A helical minibinder against a twin-arginine translocation pathway signal protein

The surface this binder covers is made of an arginine-rich helix, several loops and parts of neighbouring strands, with charged, polar and hydrophobic side chains close together. It belongs to the target, a twin-arginine translocation pathway signal protein from Alphaproteobacteria.

Target sequence: MIFDRRSVLFGTAACGMAQLFPAAAWAAIPERRLAFRNLHNSEHIDICYFSGGRFRRDGIAELNHFMRDWRTGETIRMDTSLLDALVHLQAATGADKRAYFTLISGYRSPRTNGRLHRSSSGVASKSQHMLGKAVDIRLKNVRLANLHKAALSLRAGGVGYYPQSNFVHVDTGRVRHW

Starting binder, 70 residues: METLSQRIDKIIKELFKLYRFIEKRIAAGEGDKEVLQKIVTKVYVMIDIAIGALFKAEEEEKKENGEENQ

This is the structural model for those sequences.
Amino acid sequence: MIFDRRSVLFGTAACGMAQLFPAAAWAAIPERRLAFRNLHNSEHIDICYFSGGRFRRDGIAELNHFMRDWRTGETIRMDTSLLDALVHLQAATGADKRAYFTLISGYRSPRTNGRLHRSSSGVASKSQHMLGKAVDIRLKNVRLANLHKAALSLRAGGVGYYPQSNFVHVDTGRVRHW
Amino acid sequence: METLSQRIDKIIKELFKLYRFIEKRIAAGEGDKEVLQKIVTKVYVMIDIAIGALFKAEEEEKKENGEENQ
Repeated sequence: MIFDRRSVLFGTAACGMAQLFPAAAWAAIPERRLAFRNLHNSEHIDICYFSGGRFRRDGIAELNHFMRDWRTGETIRMDTSLLDALVHLQAATGADKRAYFTLISGYRSPRTNGRLHRSSSGVASKSQHMLGKAVDIRLKNVRLANLHKAALSLRAGGVGYYPQSNFVHVDTGRVRHW
Repeated sequence: METLSQRIDKIIKELFKLYRFIEKRIAAGEGDKEVLQKIVTKVYVMIDIAIGALFKAEEEEKKENGEENQ
């Protein structure tokens, strides 16, 4: 049986130089888009936030608004490293380009985070969500375990696995997992 | 005399208890996992909504306390 075009990847993977191409390709994504649906409501977004070698102010502003603390209406400037990590995460899962994340939680105001912390030992008093550096997500048509494994592989920050509540936490703080 | 925010806060506490109860059943392999995951997700949304309501009630109560200042 002759290997088809997919087997070329296996043949080149035996060379140490081949290991560099996937990482470089991820770092050089020229048009960066994110699509979300909010778990709580019918809000959705599908937006380009980076193109032409620059972050797009209108795309960033729309993402900041979408990821706001909907309970208080407060916004924060979301960390662009987090946005970039989510683009790489989607690519790492092999998900369809038209896939979307479900956003369970984005920015948490100090008031919201404090209330959650009082009733949940799993919510830190100084959460990365309060800094605009974290999201709680799942990805449409991607098994949660696979999303979790892909998130760990990025080493972009913290990764938390919550299979009972059907989400993964991703942040751009210190690399760690739980 | 219980305020509106105090009543809402009691409901939030009960919703967290329900959340924990369902989590424990899922972790123990009791019941239909897919059904329980859908229910716990809805309970999570209920907690979020109730916290929003709690904050609104607290803000209204601050206005009432401010109006009581002579």

All structures and outcomes here are computed, so each verdict reflects a prediction about the interface rather than a measured affinity. Each design makes one replacement in the binder and is compared with the working design, meaning the best so far. At first that is the starting binder, which has no reliably predicted position on the target.

Tyr19Ile, in the binder's first helix, is predicted to leave binding about unchanged. The tyrosine's contacts cannot be read from the uncertain starting complex, and the isoleucine finds no consistent partner on the target. The working design keeps Tyr19.

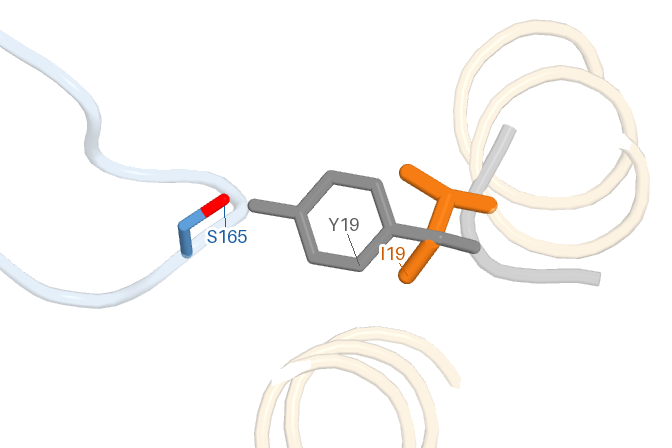
Tyr19Ile is shown with target Ser165, with the old side chain in gray, the new one in orange and the target in blue. In every panel, a dashed line is a polar contact in that particular model; the text counts only contacts that most of the models share.

Phe16His, also in the first helix, is predicted to weaken binding. Histidine keeps a flat ring but makes it smaller and more polar. Neither version of the binder is placed reliably, so contacts cannot explain the difference, and Phe16 stays.

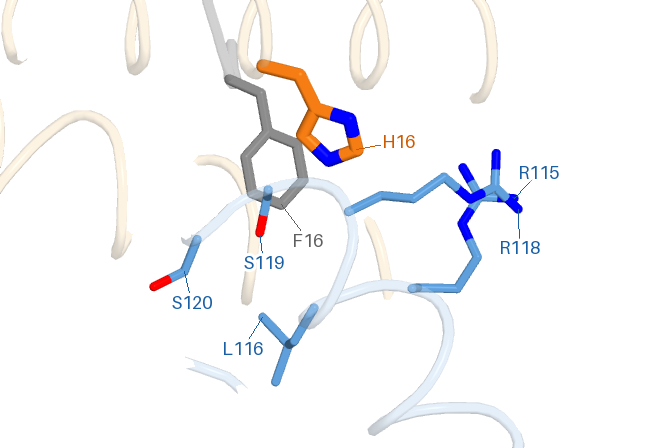
Phe16His is shown with target Arg115, Leu116, Arg118, Ser119 and Ser120.

In the binder's second helix, Ile51Phe brings a predicted loss. The position remains hydrophobic, but a branched side chain gives way to a larger, rigid ring. Shape may be the problem, though the complex is too uncertain both before and after to show it. Ile51 is retained.

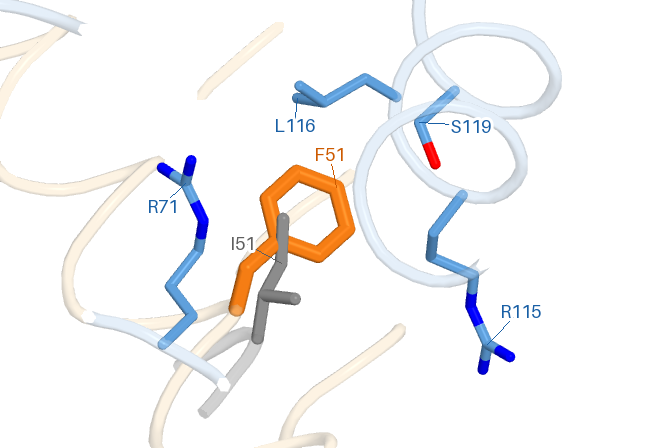
Ile51Phe appears with target Arg71, Arg115, Leu116 and Ser119.

Phe55Glu, one turn further along, is predicted to be harmful. It exchanges a broad hydrophobic face for a negative charge. The binder still has no settled placement, so any apparent neighbours of the glutamate deserve little trust. The starting binder remains the working design.

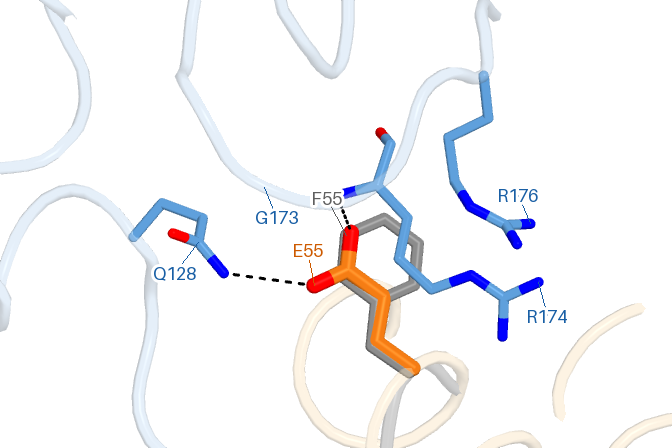
Phe55Glu is shown with target Gln128, Gly173, Arg174 and Arg176, with the old binder laid onto the new pose.

Ile49Gly, in the second helix, is predicted to strengthen binding. The glycine makes no lasting contact with the target, yet the binder now has a position definite enough for its interface to be read. Glycine usually costs a helix some stability, so removing the bulky side chain may compensate by letting nearby residues settle against the target. That is only an inference. Gly49 enters the working design.

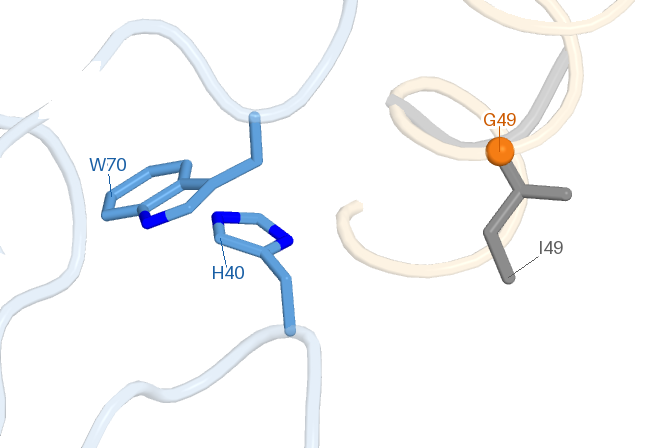
Ile49Gly is drawn with target His40 and Trp70.

On this new background, Phe55Leu is predicted to be highly damaging. The binder's Phe55 rests against target Thr72, Arg111 and Thr112, and also has a backbone hydrogen bond to Arg111. With leucine, the whole placement becomes uncertain. Hydrophobicity alone seems insufficient here, perhaps because leucine lacks the ring's reach and flat face. Phe55 stays.

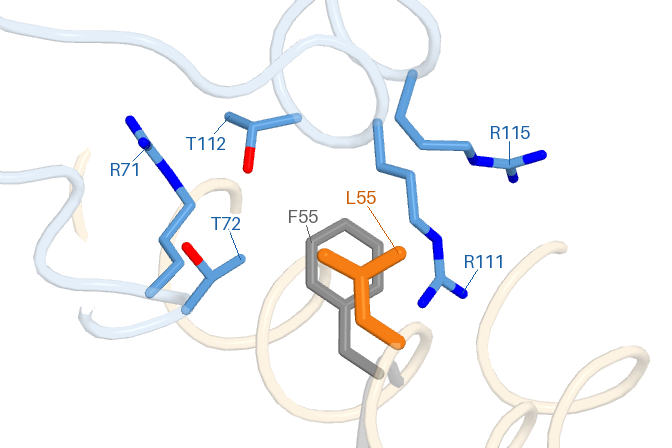
Phe55Leu is shown with target Arg71, Thr72, Arg111, Thr112 and Arg115.

Asp9Ser, early in the first helix, gives a predicted loss. The aspartate forms a salt bridge with target Arg115, whereas serine offers the same arginine a hydrogen bond. Since the partner is unchanged, the missing negative charge is the likely cost. The working design keeps Asp9.

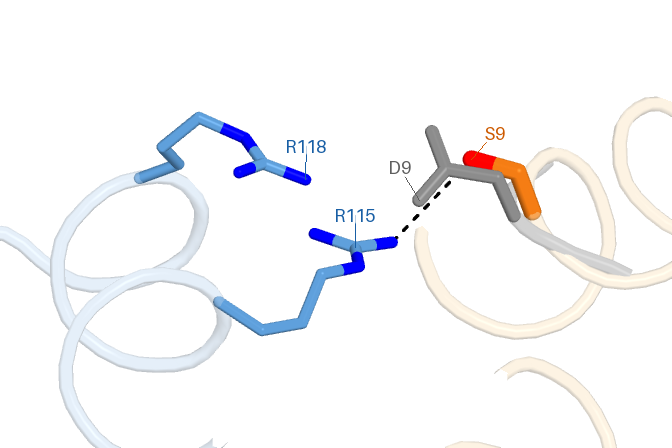
Asp9Ser appears with target Arg115 and Arg118.

Val40Arg, in the second helix, is predicted to weaken binding greatly. The valine only grazes Gln164 and Ser165 in a target loop, but with arginine the binder has no dependable placement. A position with little contact can still be short of room, and a long, charged side chain probably does not fit this one. Val40 is retained.

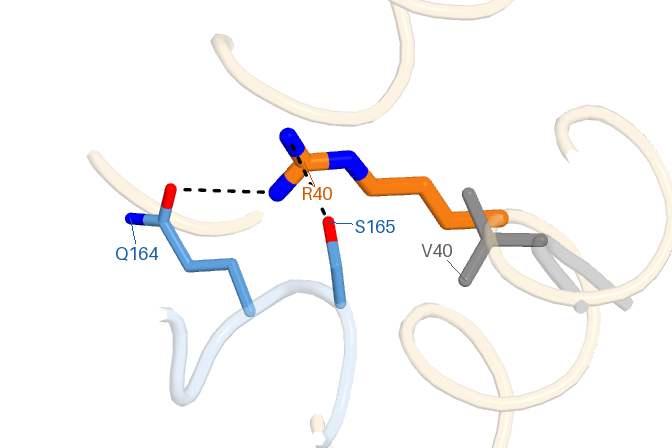
Val40Arg is drawn with target Gln164 and Ser165.

A large predicted loss follows from Phe55Asp. The ring that lies against target Thr72, Arg111 and Thr112 is gone, and the modelled complex loses its definition. An acid might look attractive beside an arginine, but this result and the earlier glutamate suggest that the position needs packing surface more than charge. The replacement is dropped.

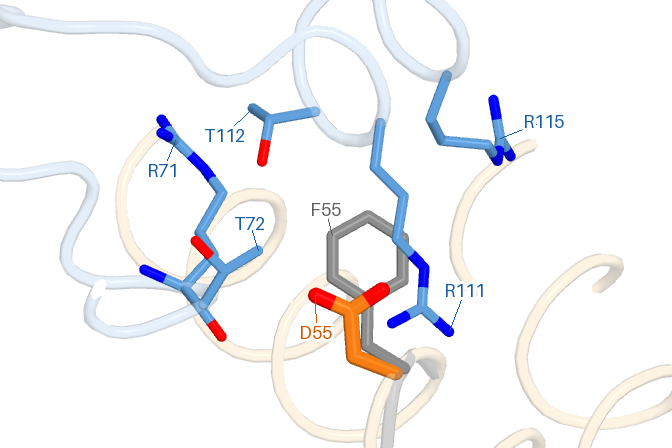
Phe55Asp is laid onto the earlier design's pose, with target Arg71, Thr72, Arg111, Thr112 and Arg115.

Phe16Tyr is predicted to be very harmful. In the working design, Phe16 lies against Ser119 at the end of the target's helix, while the tyrosine variant cannot be placed with confidence. The only addition is a hydroxyl group, which may crowd the site or become buried without a hydrogen-bond partner. Phe16 stays.

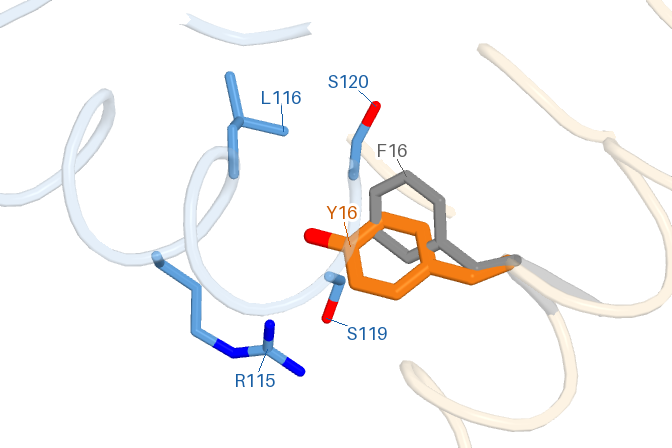
Phe16Tyr is overlaid on the earlier design's pose, with target Arg115, Leu116, Ser119 and Ser120.

At the same position, Phe16Thr is predicted to weaken binding. The ring's contact with target Ser119 gives way to an uncertain complex. Threonine is small, polar and less suited to a helix, and any of these properties could contribute. The working design is unchanged.

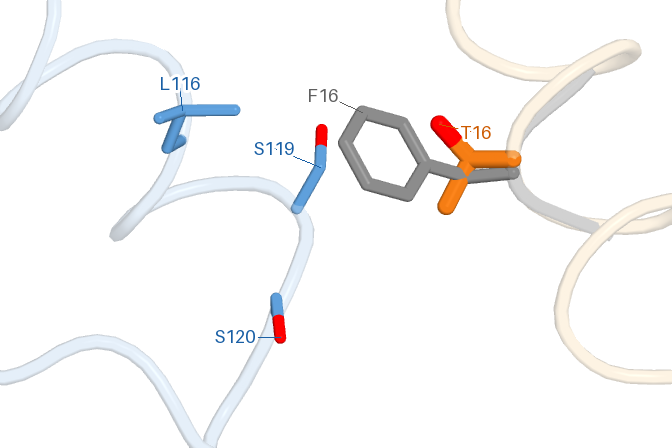
Phe16Thr is laid onto the earlier design's pose, with target Leu116, Ser119 and Ser120.

Ile51Arg produces a large predicted loss. The isoleucine nestles among target Arg71, Arg115 and Leu116, and once it is replaced no reliable arrangement emerges. A positive charge between two arginines is probably repelled. Taken with the phenylalanine tried earlier, this suggests a site for a compact hydrophobic side chain, and Ile51 is kept.

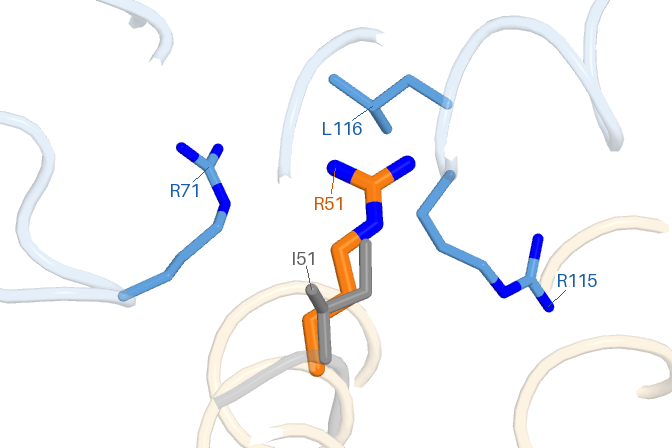
Ile51Arg is overlaid on the earlier design's pose, with target Arg71, Arg115 and Leu116.

Phe55Met is predicted to be severely damaging. In place of the ring's packing against target Thr72, Arg111 and Thr112, there is again an unresolved interface. Flexible methionine, branched leucine and both acids all fall short, which points to the size and flatness of the aromatic ring as the useful features. Phe55 remains.

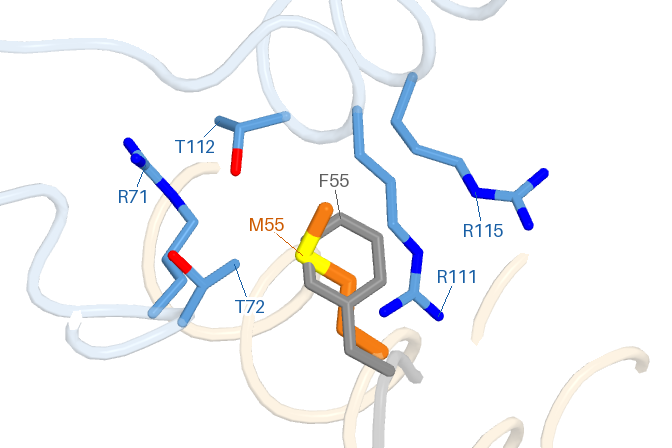
Phe55Met is shown with target Arg71, Thr72, Arg111, Thr112 and Arg115.

Tyr44Met, in the second helix, is predicted to strengthen binding greatly. The tyrosine sits against target Leu39, His40 and Ile104. Methionine keeps the contact with Ile104 and trades the two loop residues for target Phe167, on a strand. Its slender, flexible chain plausibly follows this hydrophobic patch better than a rigid ring with a polar tip. Met44 joins Gly49 in the working design.

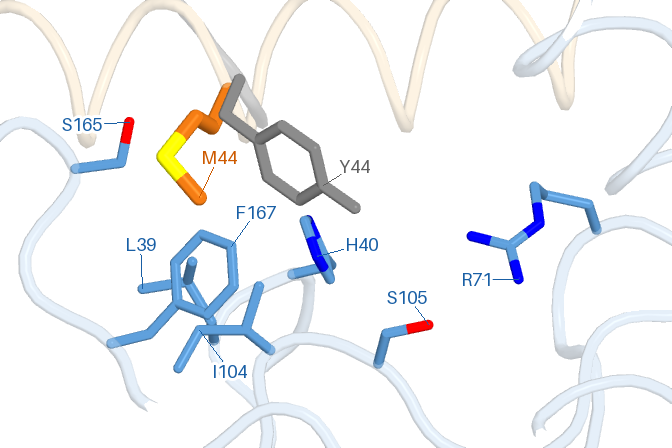
Tyr44Met appears with target Leu39, His40, Arg71, Ile104, Ser105, Ser165 and Phe167.

Asp48Asn, a turn along the same helix, is predicted to be tolerated, with no clear gain or loss. The aspartate lies against target His40, Trp70 and Arg71, hydrogen bonding to the first two and forming a salt bridge with the third. Asparagine still touches His40 and Trp70 but hydrogen bonds to Arg71 instead, and the binder's Met44 loses its contact with target Ile104. A similar polar shape apparently suffices without the charge. The working design keeps Asp48.

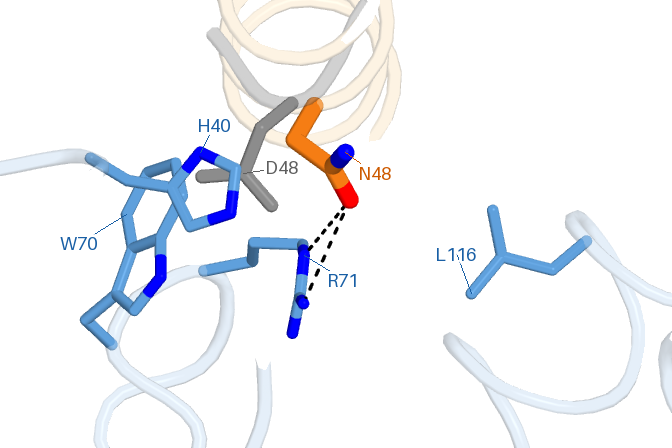
Asp48Asn is drawn with target His40, Trp70, Arg71 and Leu116.

Glu58Tyr, late in the second helix, is predicted to weaken binding sharply. The glutamate makes a salt bridge with target Arg111, and with tyrosine the binder's placement is in doubt. Unlike at position 48, charge seems to matter here, although the ring's added bulk could share the blame. Glu58 stays.

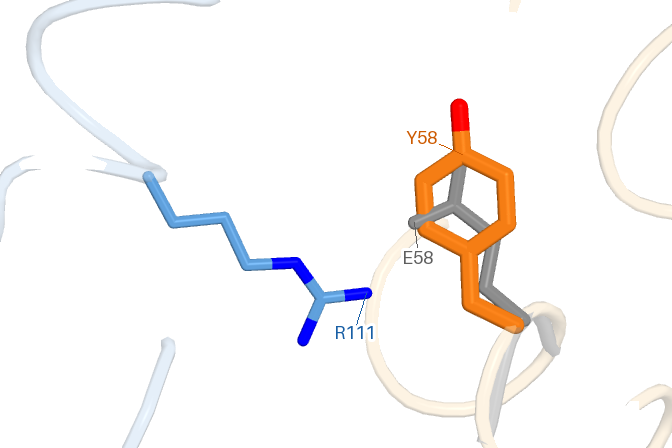
Glu58Tyr is laid onto the earlier design's pose, with target Arg111.

Phe16Asp is predicted to be harmful. The aspartate hydrogen bonds to target Ser119, the residue that the phenylalanine leans on, but this apparently does not repay the lost packing. Histidine, tyrosine, threonine and aspartate all introduce polar atoms, suggesting that the position prefers a nonpolar face even though its partner is a serine. Phe16 is retained.

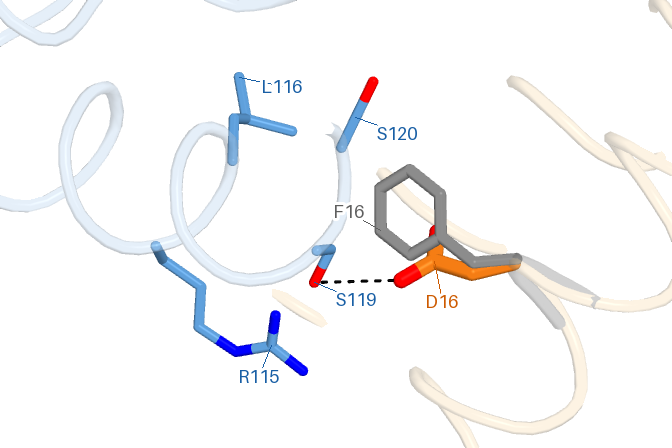
Phe16Asp is shown with target Arg115, Leu116, Ser119 and Ser120.

Tyr19Lys, in the first helix, brings a predicted gain. Both side chains hydrogen bond to target Ser165, so that contact alone does not explain it. The differences appear on the binder's second helix, where Val40 and Met44 now press against target Ser165 and Thr41 gains a hydrogen bond to target Arg138. The slimmer lysine may let that helix sit closer. Lys19 is carried forward.

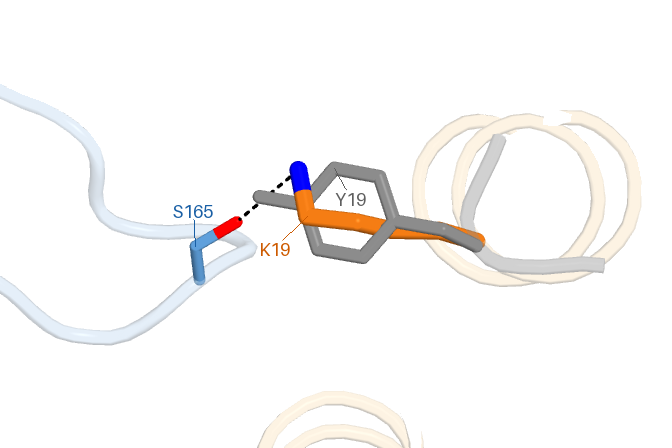
Tyr19Lys appears with target Ser165.

The best design overall is Tyr19Lys+Tyr44Met+Ile49Gly, a large predicted gain over the starting binder, with a confidently modelled interface.

Final sequence: METLSQRIDKIIKELFKLKRFIEKRIAAGEGDKEVLQKIVTKVMVMIDGAIGALFKAEEEEKKENGEENQ

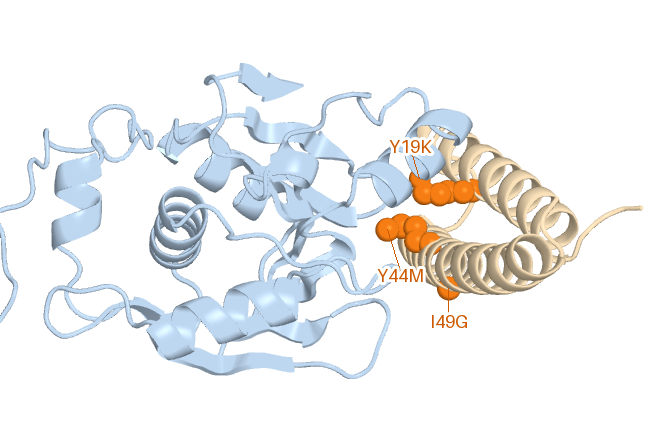
The whole final complex shows the target in pale blue and the binder in pale orange, with the replacements Tyr19Lys+Tyr44Met+Ile49Gly as orange spheres.

The predictions favor a binder that meets the target's arginine-rich helix with hydrophobic side chains flanked by acids. On the binder, Phe16 supplies a nonpolar ring for target Ser119, Ile51 a compact branched group for target Arg71, Arg115 and Leu116, and Phe55 a broad ring for target Arg71, Thr72, Arg111 and Thr112. Around them, binder Asp9 pairs with target Arg115 and Arg118, while binder Glu58 and the untested Glu59 pair with target Arg111.

Across the rest of the site, the predictions favor slim or small binder side chains: flexible, hydrophobic Met44 against target Ile104 and Phe167, Lys19 and Val40 beside target Ser165, and glycine at position 49. Binder position 48 accepts either aspartate or asparagine next to target His40, Trp70 and Arg71. The changes to avoid, by these predictions, are polar groups at position 16, arginine at 40, extra bulk or positive charge at 51, removal of the ring at 55, and loss of the acids at 9 and 58.